Student: The target is the bacterial molecular chaperone DnaK.

Target sequence: MADDLTDAQHDALADKLHALEAALEAQLGSATGDGRPVALDTAFGRVSRVDAIQQQQMVKATRHRAQGRLIQVRAALDRVAAGDYGDCARCGDPIGFGRLDARPETPLCVGCQGEAEARRR

Starting binder sequence: SIAEEDFERLAAILSDLMKRAGMSESLREMILSYIRELYDEYPDSPQAEYYMADILEQAERLAADAESPSEALNIIMFIIAMMHEYFDN

Folding the sequences together gives this model.
Amino acid sequence: MADDLTDAQHDALADKLHALEAALEAQLGSATGDGRPVALDTAFGRVSRVDAIQQQQMVKATRHRAQGRLIQVRAALDRVAAGDYGDCARCGDPIGFGRLDARPETPLCVGCQGEAEARRR
Amino acid sequence: SIAEEDFERLAAILSDLMKRAGMSESLREMILSYIRELYDEYPDSPQAEYYMADILEQAERLAADAESPSEALNIIMFIIAMMHEYFDN
């Protein structure tokens, strides 16, 4: 069973969450609200239609991952404020410092994450 | 479709939980938009039907026992994690 967080570990993780929130907000809003980088087809002439479609899909997928991560970070910060940070959202067991140090926004312990991955087809 | 019906039920459960947890309107809108985009962009398939049914079944079971804002928040985090795991991998 993973140990509960010490006060020092808790505070360090809260600092990481705030830094991560700022970084993700910058990533999602770094251009104007409507802005993608200007023209992918400029410096080297015309980008093929296949390349342009693949690039657009890759940008969309990257945005979705950042959005999902930001949601997890904000939910984790809500738990920090409420005094509940560090417990698995599914089973209630402590997640543990080692896992949270690597991914402070993770809502699930190793066991529950493994179950979710095993249920994928 | 069955998956769309299940998604709409999940979204309703999630919306209720977010209000009970006291989440800000902006975060609630961000969450609902995120899961909608994941669902809409995933190809229609028996796999999507399985994933939606699985998430909905677990969410309904957990929500039936939830009494506090903290319990509601936990279920919200679980739903988001499962949507991410199934639809954004």

Tutor: Every structure and binding outcome discussed here is a computational prediction, not a measurement.

Student: How does Q58->M + E85->Q affect the binder's affinity for the target?

Tutor: Predicted affinity decreases, so the starting design remains the baseline. M58 packs against target R119, which Q58 only grazes. Q85 keeps the hydrogen bond to target Q113 but gives up the salt bridge to R120. Elsewhere, hydrogen bonds to target H64 and the R121 backbone disappear. The cost cannot be assigned to either mutation alone.

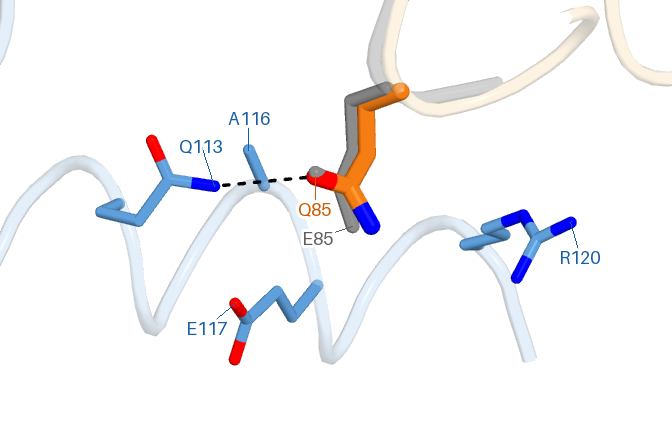
E85->Q beside target Q113, A116, E117 and R120, with the old side chain gray, the new one orange and target residues blue. In every panel, a dashed line is a polar contact in that particular model; only those that persist from model to model count as bonds in the text.

Student: True or false: L73->M would cost the binder some of its binding.

Tutor: False; predicted binding is retained, and the baseline stays. L73 lies against target D78 and R79, whereas methionine keeps only R79. Binder Q47 also picks up packing with target R121, with no net benefit.

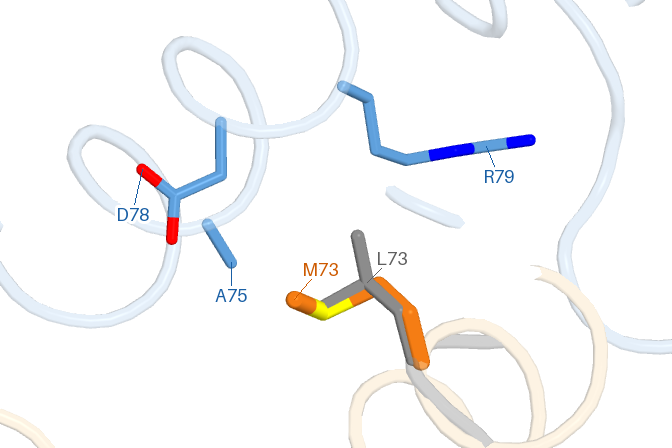
L73->M near target A75, D78 and R79.

Student: Is binding enhanced by D54->R + E85->Q?

Tutor: No, it is predicted to be greatly diminished. In the baseline, D54 and E85 form salt bridges with target R119 and R120, respectively. This design cannot be placed reliably, so its contacts are unknown. Plausibly, replacing an acid with arginine beside target R119 turns attraction into repulsion.

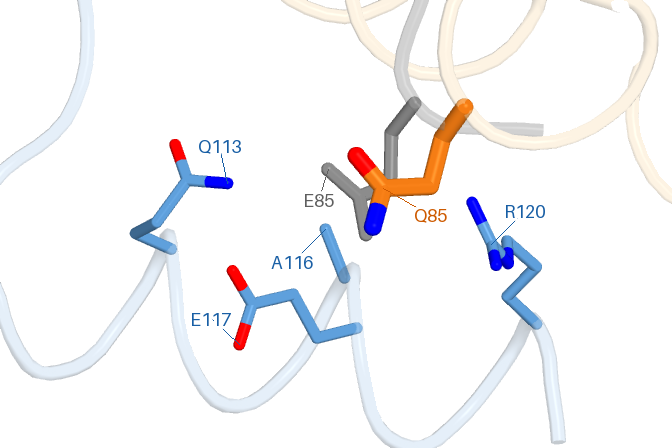
E85->Q with target Q113, A116, E117 and R120.

Student: Does M77->I outperform the baseline at binding?

Tutor: No, they are predicted to perform alike, so M77 stays. The branched isoleucine keeps methionine's contacts with target A75, R79 and P107 and adds A89, while packing on target E117 and R121 is reduced elsewhere. Either hydrophobic shape seems to fit.

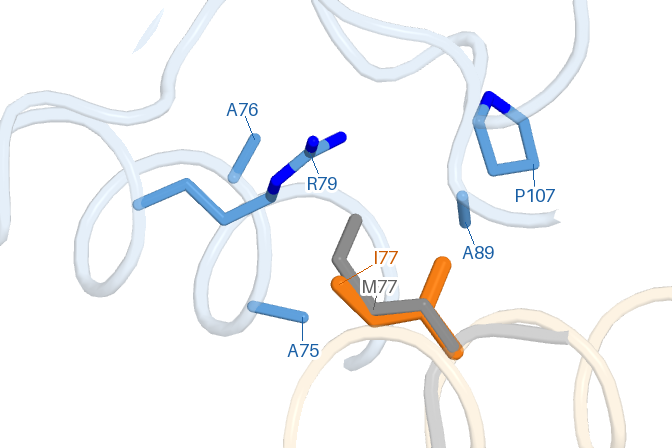
M77->I among target A75, A76, R79, A89 and P107.

Student: Explain how F78->Y changes binding.

Tutor: It boosts predicted binding and becomes the baseline. On binder helix 4, F78 packs against target R90; tyrosine keeps that contact and also reaches L108. The hydroxyl extends the ring and may suit this partly polar patch, although it shows no hydrogen bond. The gain comes despite binder Y34 losing contact with target Q67, and binder Y51 losing its bond to the target R121 backbone.

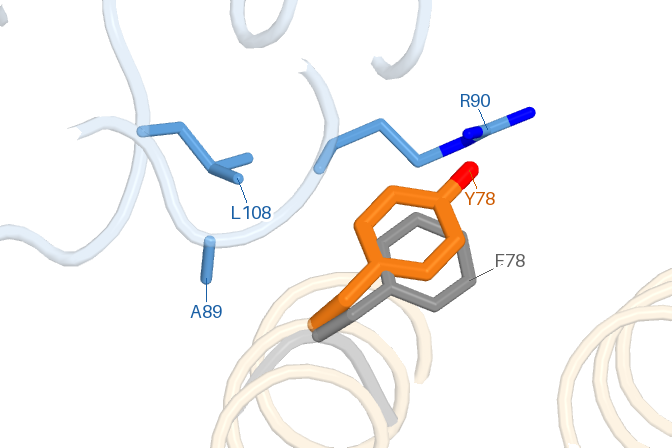
F78->Y beside target A89, R90 and L108.

Student: Is M82->F worth synthesizing if my goal is tighter binding?

Tutor: No, it is predicted to bind worse. M82 rests on target A116, and phenylalanine touches both A116 and R119. The added contact does not explain the decline, though a rigid ring may be awkward here.

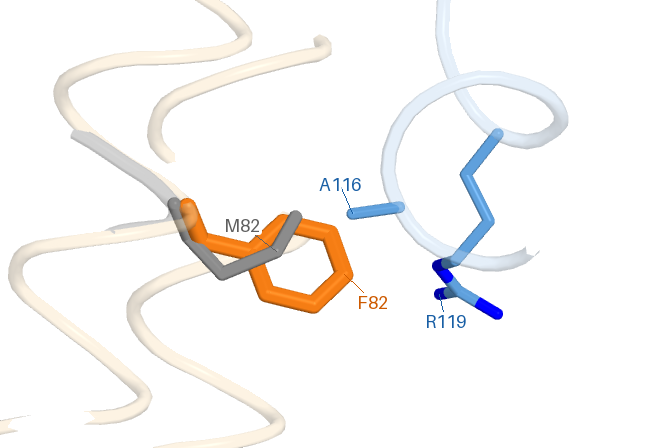
M82->F next to target A116 and R119.

Student: Evaluate the effect of S70->Q + N74->M on affinity.

Tutor: Predicted affinity decreases sharply. In the baseline, S70 hydrogen-bonds to target D84, while N74 hydrogen-bonds to target R79 and touches A89. No dependable bound arrangement emerges for this design. Methionine cannot replace asparagine's polar interactions, but the cause of the drop remains uncertain.

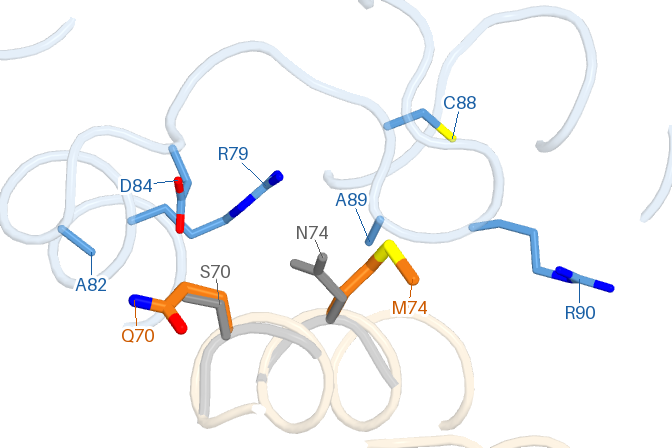
S70->Q + N74->M laid onto the earlier design's pose, with target R79, A82, D84, C88, A89 and R90.

Student: True or false: S70->K + M82->L would cost some binding.

Tutor: False; it gains predicted binding, and both mutations join the baseline. K70 replaces serine's hydrogen bond to target D84 with a salt bridge and packing, while L82 preserves the contact with target A116. Binder Y34 regains target Q67, though some contacts go, including binder N74's bond to target R79. Either the charge pairing or leucine's fit could be responsible.

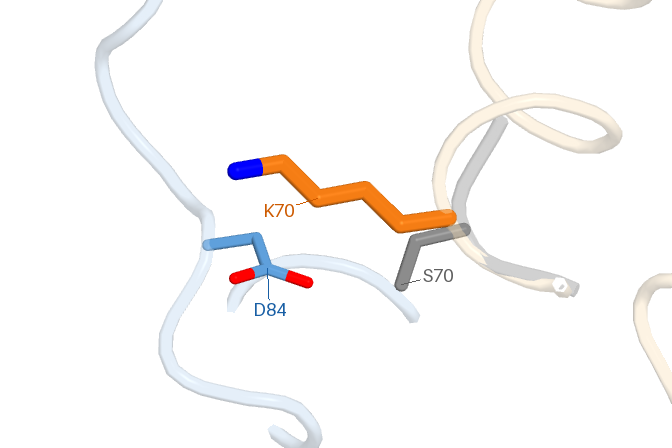
S70->K beside target D84.

Student: Does S24->P + Y34->A enhance binding?

Tutor: No, modelled binding is much diminished. Binder position 24 lies in a loop and makes no lasting target contact with either residue. Y34, on helix 2, covers target Q67, G68 and I71, whereas alanine only brushes I71. Losing that broad aromatic surface is the likely cause, although proline could also disturb the loop.

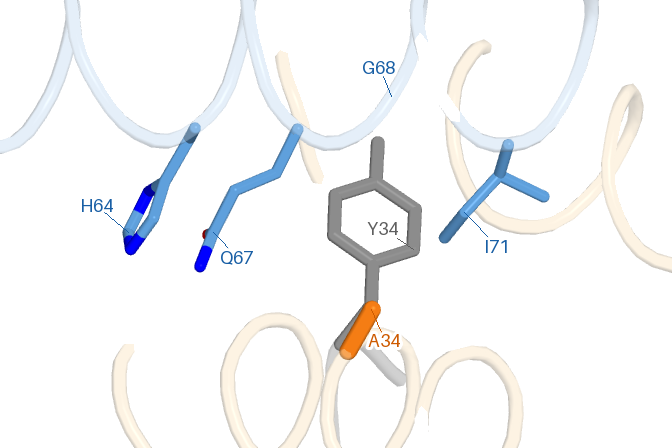
Y34->A facing target H64, Q67, G68 and I71.

Student: Does M30->L + Y50->R outperform the baseline?

Tutor: Yes, it does in the predictions, and it becomes the new baseline. L30 keeps methionine's packing on the hydrophobic target residues L70 and I71. On helix 3, R50 trades tyrosine's contact with target R121 for hydrogen bonds to the backbone of R119 and R120. Binder L27, Y34 and A81 also gain contacts with target I71, H64 and L108, respectively. The binder may be better seated overall, but neither mutation is isolated.

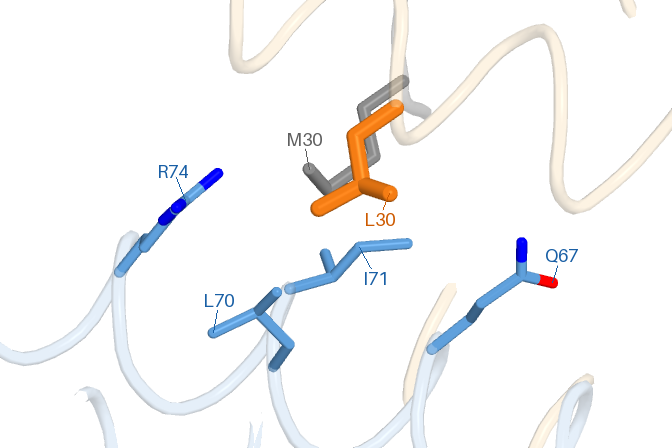
M30->L near target Q67, L70, I71 and R74.

Student: Briefly, how does L27->W change binding?

Tutor: It erodes predicted binding. L27, on helix 2, touches target I71 and R74, but tryptophan keeps only R74. Binder L30 also loses target L70, and binder Y34 loses its backbone hydrogen bond with target H64, suggesting that the bulky ring unsettles the helix's fit.

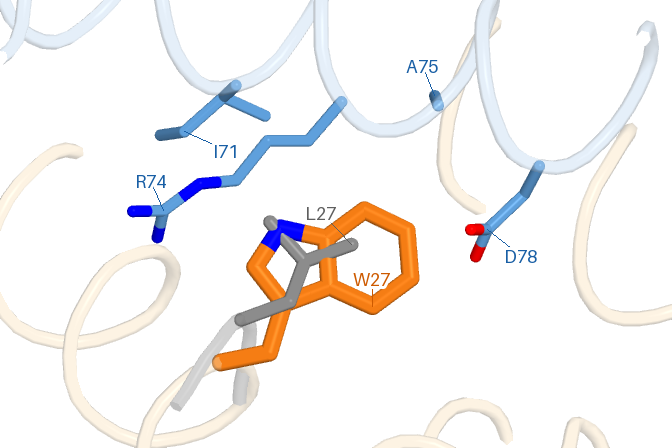
L27->W beside target I71, R74, A75 and D78.

Student: For tighter binding, is Y34->E + Q58->V worth making?

Tutor: No, it is expected to bind worse. E34 hydrogen-bonds to target H64 and Q67 and still touches I71, but lacks the ring's packing on H64, Q67 and G68. V58 hardly reaches target R119, which Q58 now packs against. Binder L27 and I80 also lose target I71. The new polar bonds seem a poor exchange for all that packing.

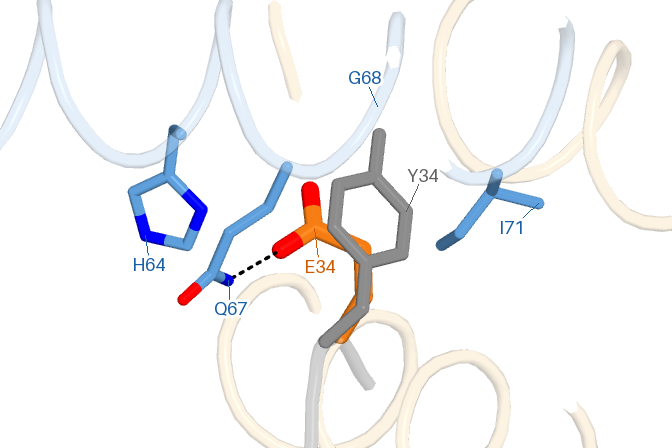
Y34->E with target H64, Q67, G68 and I71.

Student: What effect does L38->A + R50->D have on affinity?

Tutor: None is discernible in the predictions, so the baseline stands. A38 largely gives up leucine's contact with target H64, and D50 loses the bonds to the target backbone at R119 and R120. These contacts therefore look dispensable, which cautions against crediting R50 for the earlier gain.

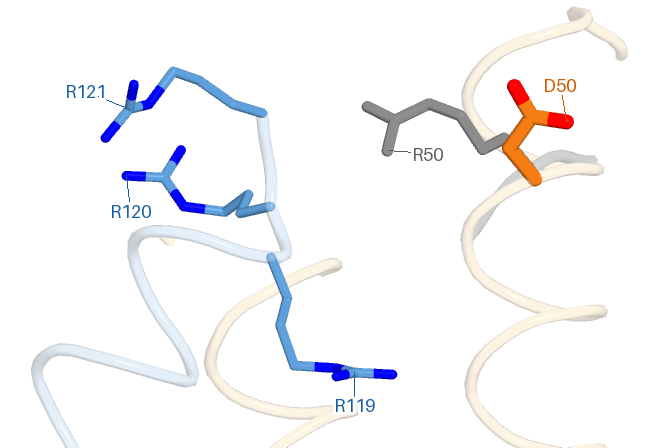
R50->D near target R119, R120 and R121.

Student: True or false: E37->Y + L38->V would sacrifice some binding.

Tutor: False; computed binding is retained, and the baseline is unchanged. Y37 exchanges glutamate's salt bridge to target R63 for packing on K60, while keeping H64. The shorter V38 only skims target H64, and binder L30 gains target Q67. This stretch of helix 2 appears tolerant.

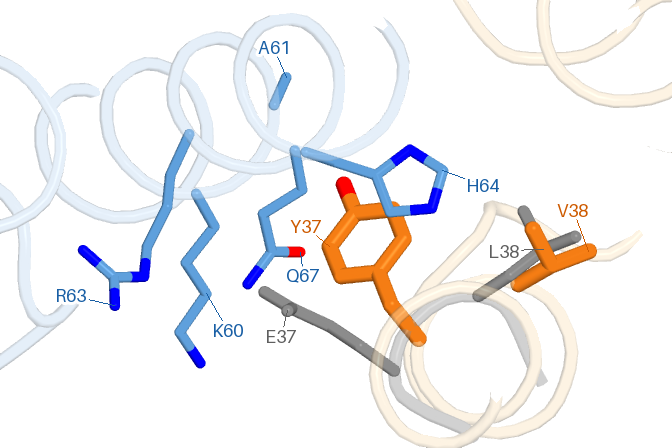
E37->Y + L38->V opposite target K60, A61, R63, H64 and Q67.

Student: Is binding enhanced by E85->T?

Tutor: No, predicted binding is essentially unaltered, and E85 stays. Threonine keeps the hydrogen bond to target Q113 and the packing on A116 and E117. A backbone hydrogen bond replaces the salt bridge to target R120, and the like-charge pairing with target E117 disappears. Lost attraction and relieved repulsion may roughly cancel.

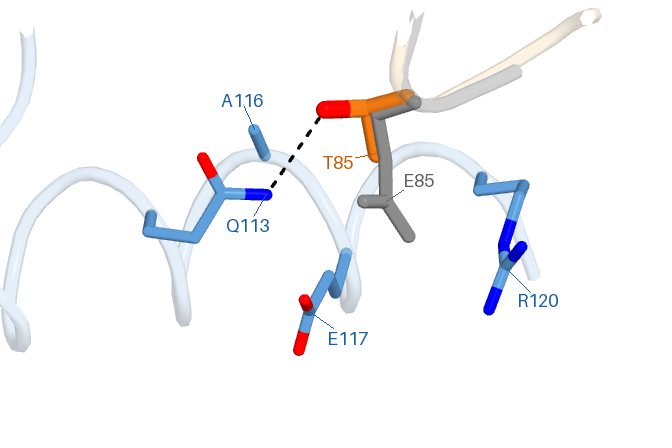
E85->T among target Q113, A116, E117 and R120.

Student: Does Y78->F + Y86->F bind better than the baseline?

Tutor: No, it is predicted to underperform by a wide margin. In the baseline, Y78 packs on target R90 and L108, while Y86 lies against target R119 and R120 and hydrogen-bonds to R119. With both hydroxyls removed, the binder's placement is too uncertain to read contacts. The earlier gain from Y78 suggests that reversing it contributes; the share due to F86 is unknown.

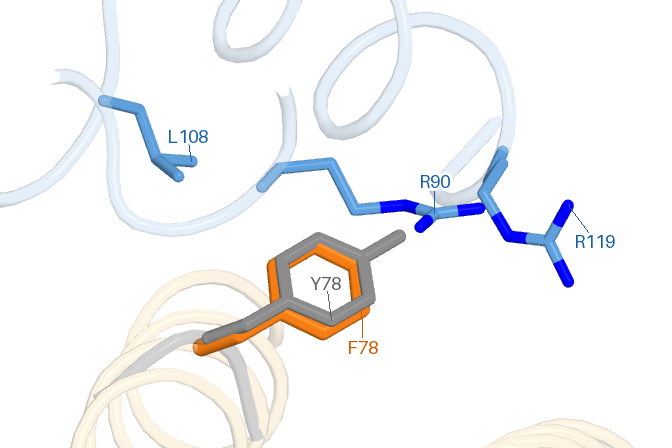
Y78->F laid onto the earlier design's pose, with target R90, L108 and R119.

Student: What does M77->E do to binding?

Tutor: It leaves predicted binding as is, and is not kept. Glutamate preserves the packing on target A75, R79 and P107 and adds a salt bridge to R79. Binder E37 and N74 gain hydrogen bonds to target Q67 and R79, but binder K70 loses its hold on target D84, so the changes may offset each other.

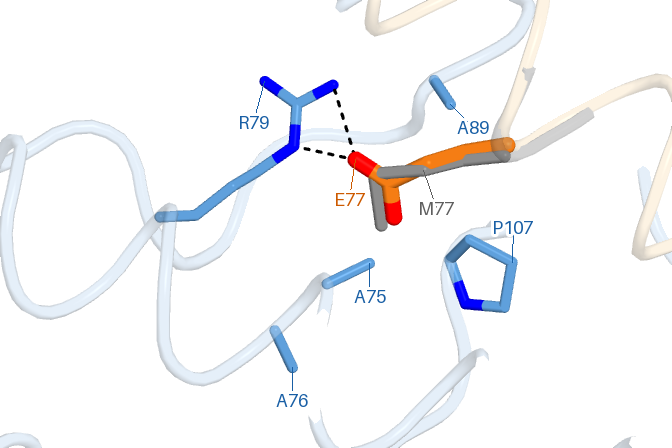
M77->E among target A75, A76, R79, A89 and P107.

Student: Is K70->A + L73->H worth synthesizing for tighter binding?

Tutor: Probably not; modelled binding looks unchanged, and the baseline stays. A70 forfeits the salt bridge to target D84. Where L73 now only grazes target R79, histidine packs on A75, D78 and R79 and hydrogen-bonds to D78. That may compensate, or the salt bridge may simply matter little.

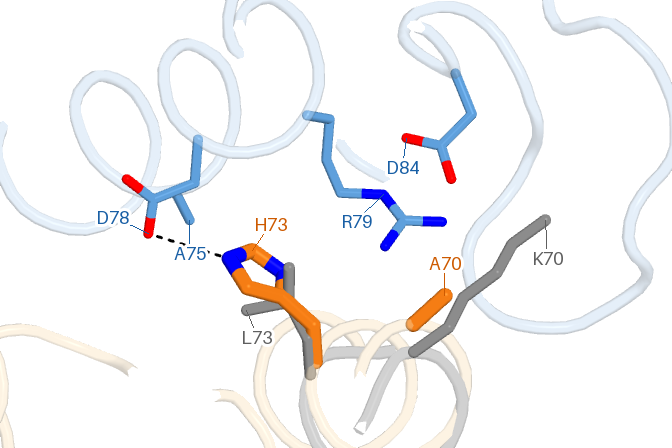
K70->A + L73->H beside target A75, D78, R79 and D84.

Student: Evaluate the effect of R50->N + L62->P on affinity.

Tutor: Predicted affinity decreases. N50 loses the bonds to the target backbone at R119 and R120, P62 loses leucine's faint contact with target R90, and binder Y86 no longer hydrogen-bonds to target R119. Since the D50 design tolerates similar losses, the likelier cause is proline distorting binder helix 3.

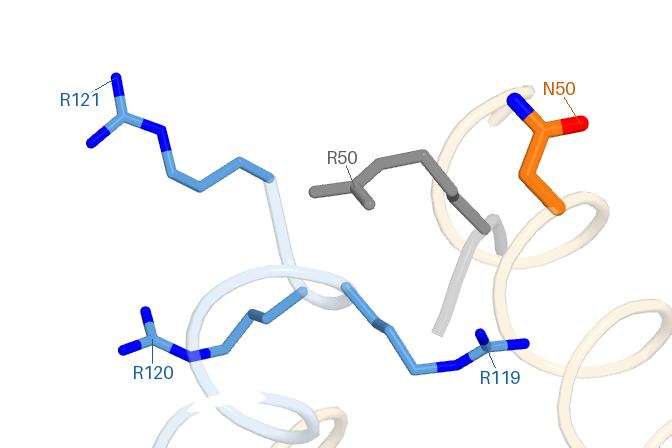
R50->N near target R119, R120 and R121.

Student: Which design is best overall?

Tutor: The one carrying M30->L + Y50->R + S70->K + F78->Y + M82->L. It is predicted to bind far better than the start, with a confidently modelled interface.

Its sequence is: SIAEEDFERLAAILSDLMKRAGMSESLRELILSYIRELYDEYPDSPQAERYMADILEQAERLAADAESPKEALNIIMYIIALMHEYFDN

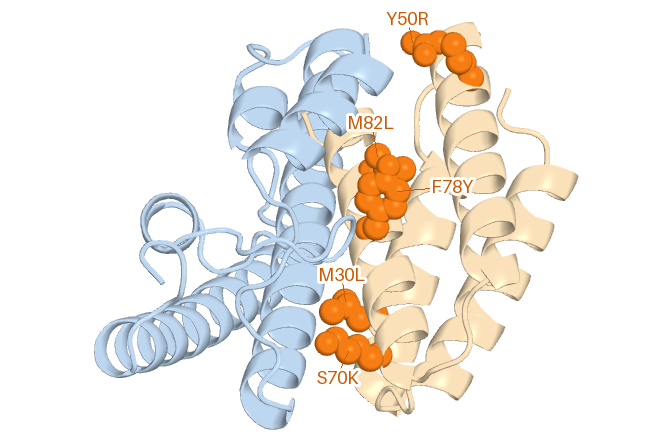
The whole final complex, with the target pale blue, the binder pale orange and side chains that differ from the start as orange spheres.

Student: What does this target want from a binder?

Tutor: On binder helix 2, the predictions favor aliphatic side chains, L27, L30 and I31, around target I71, with the broad ring of Y34 alongside. On helix 4 they favor tyrosine at 78 against target R90 and L108, the one gain traced to a single mutation. Leucine at 82 suits target A116, though its gain is shared with K70. Binder D54 and Y86, which both engage target R119, look worth preserving, on the evidence of paired mutations only.

There is more freedom at binder positions 37, 38, 50, 73 and 77, and threonine can stand in at 85, so an extra contact or salt bridge need not improve predicted binding. The predictions disfavor bulky rings at 27 and 82. From paired mutations, they also argue against removing the ring at 34, placing a positive charge at 54, combining Q70 with M74, and putting proline into helix 3.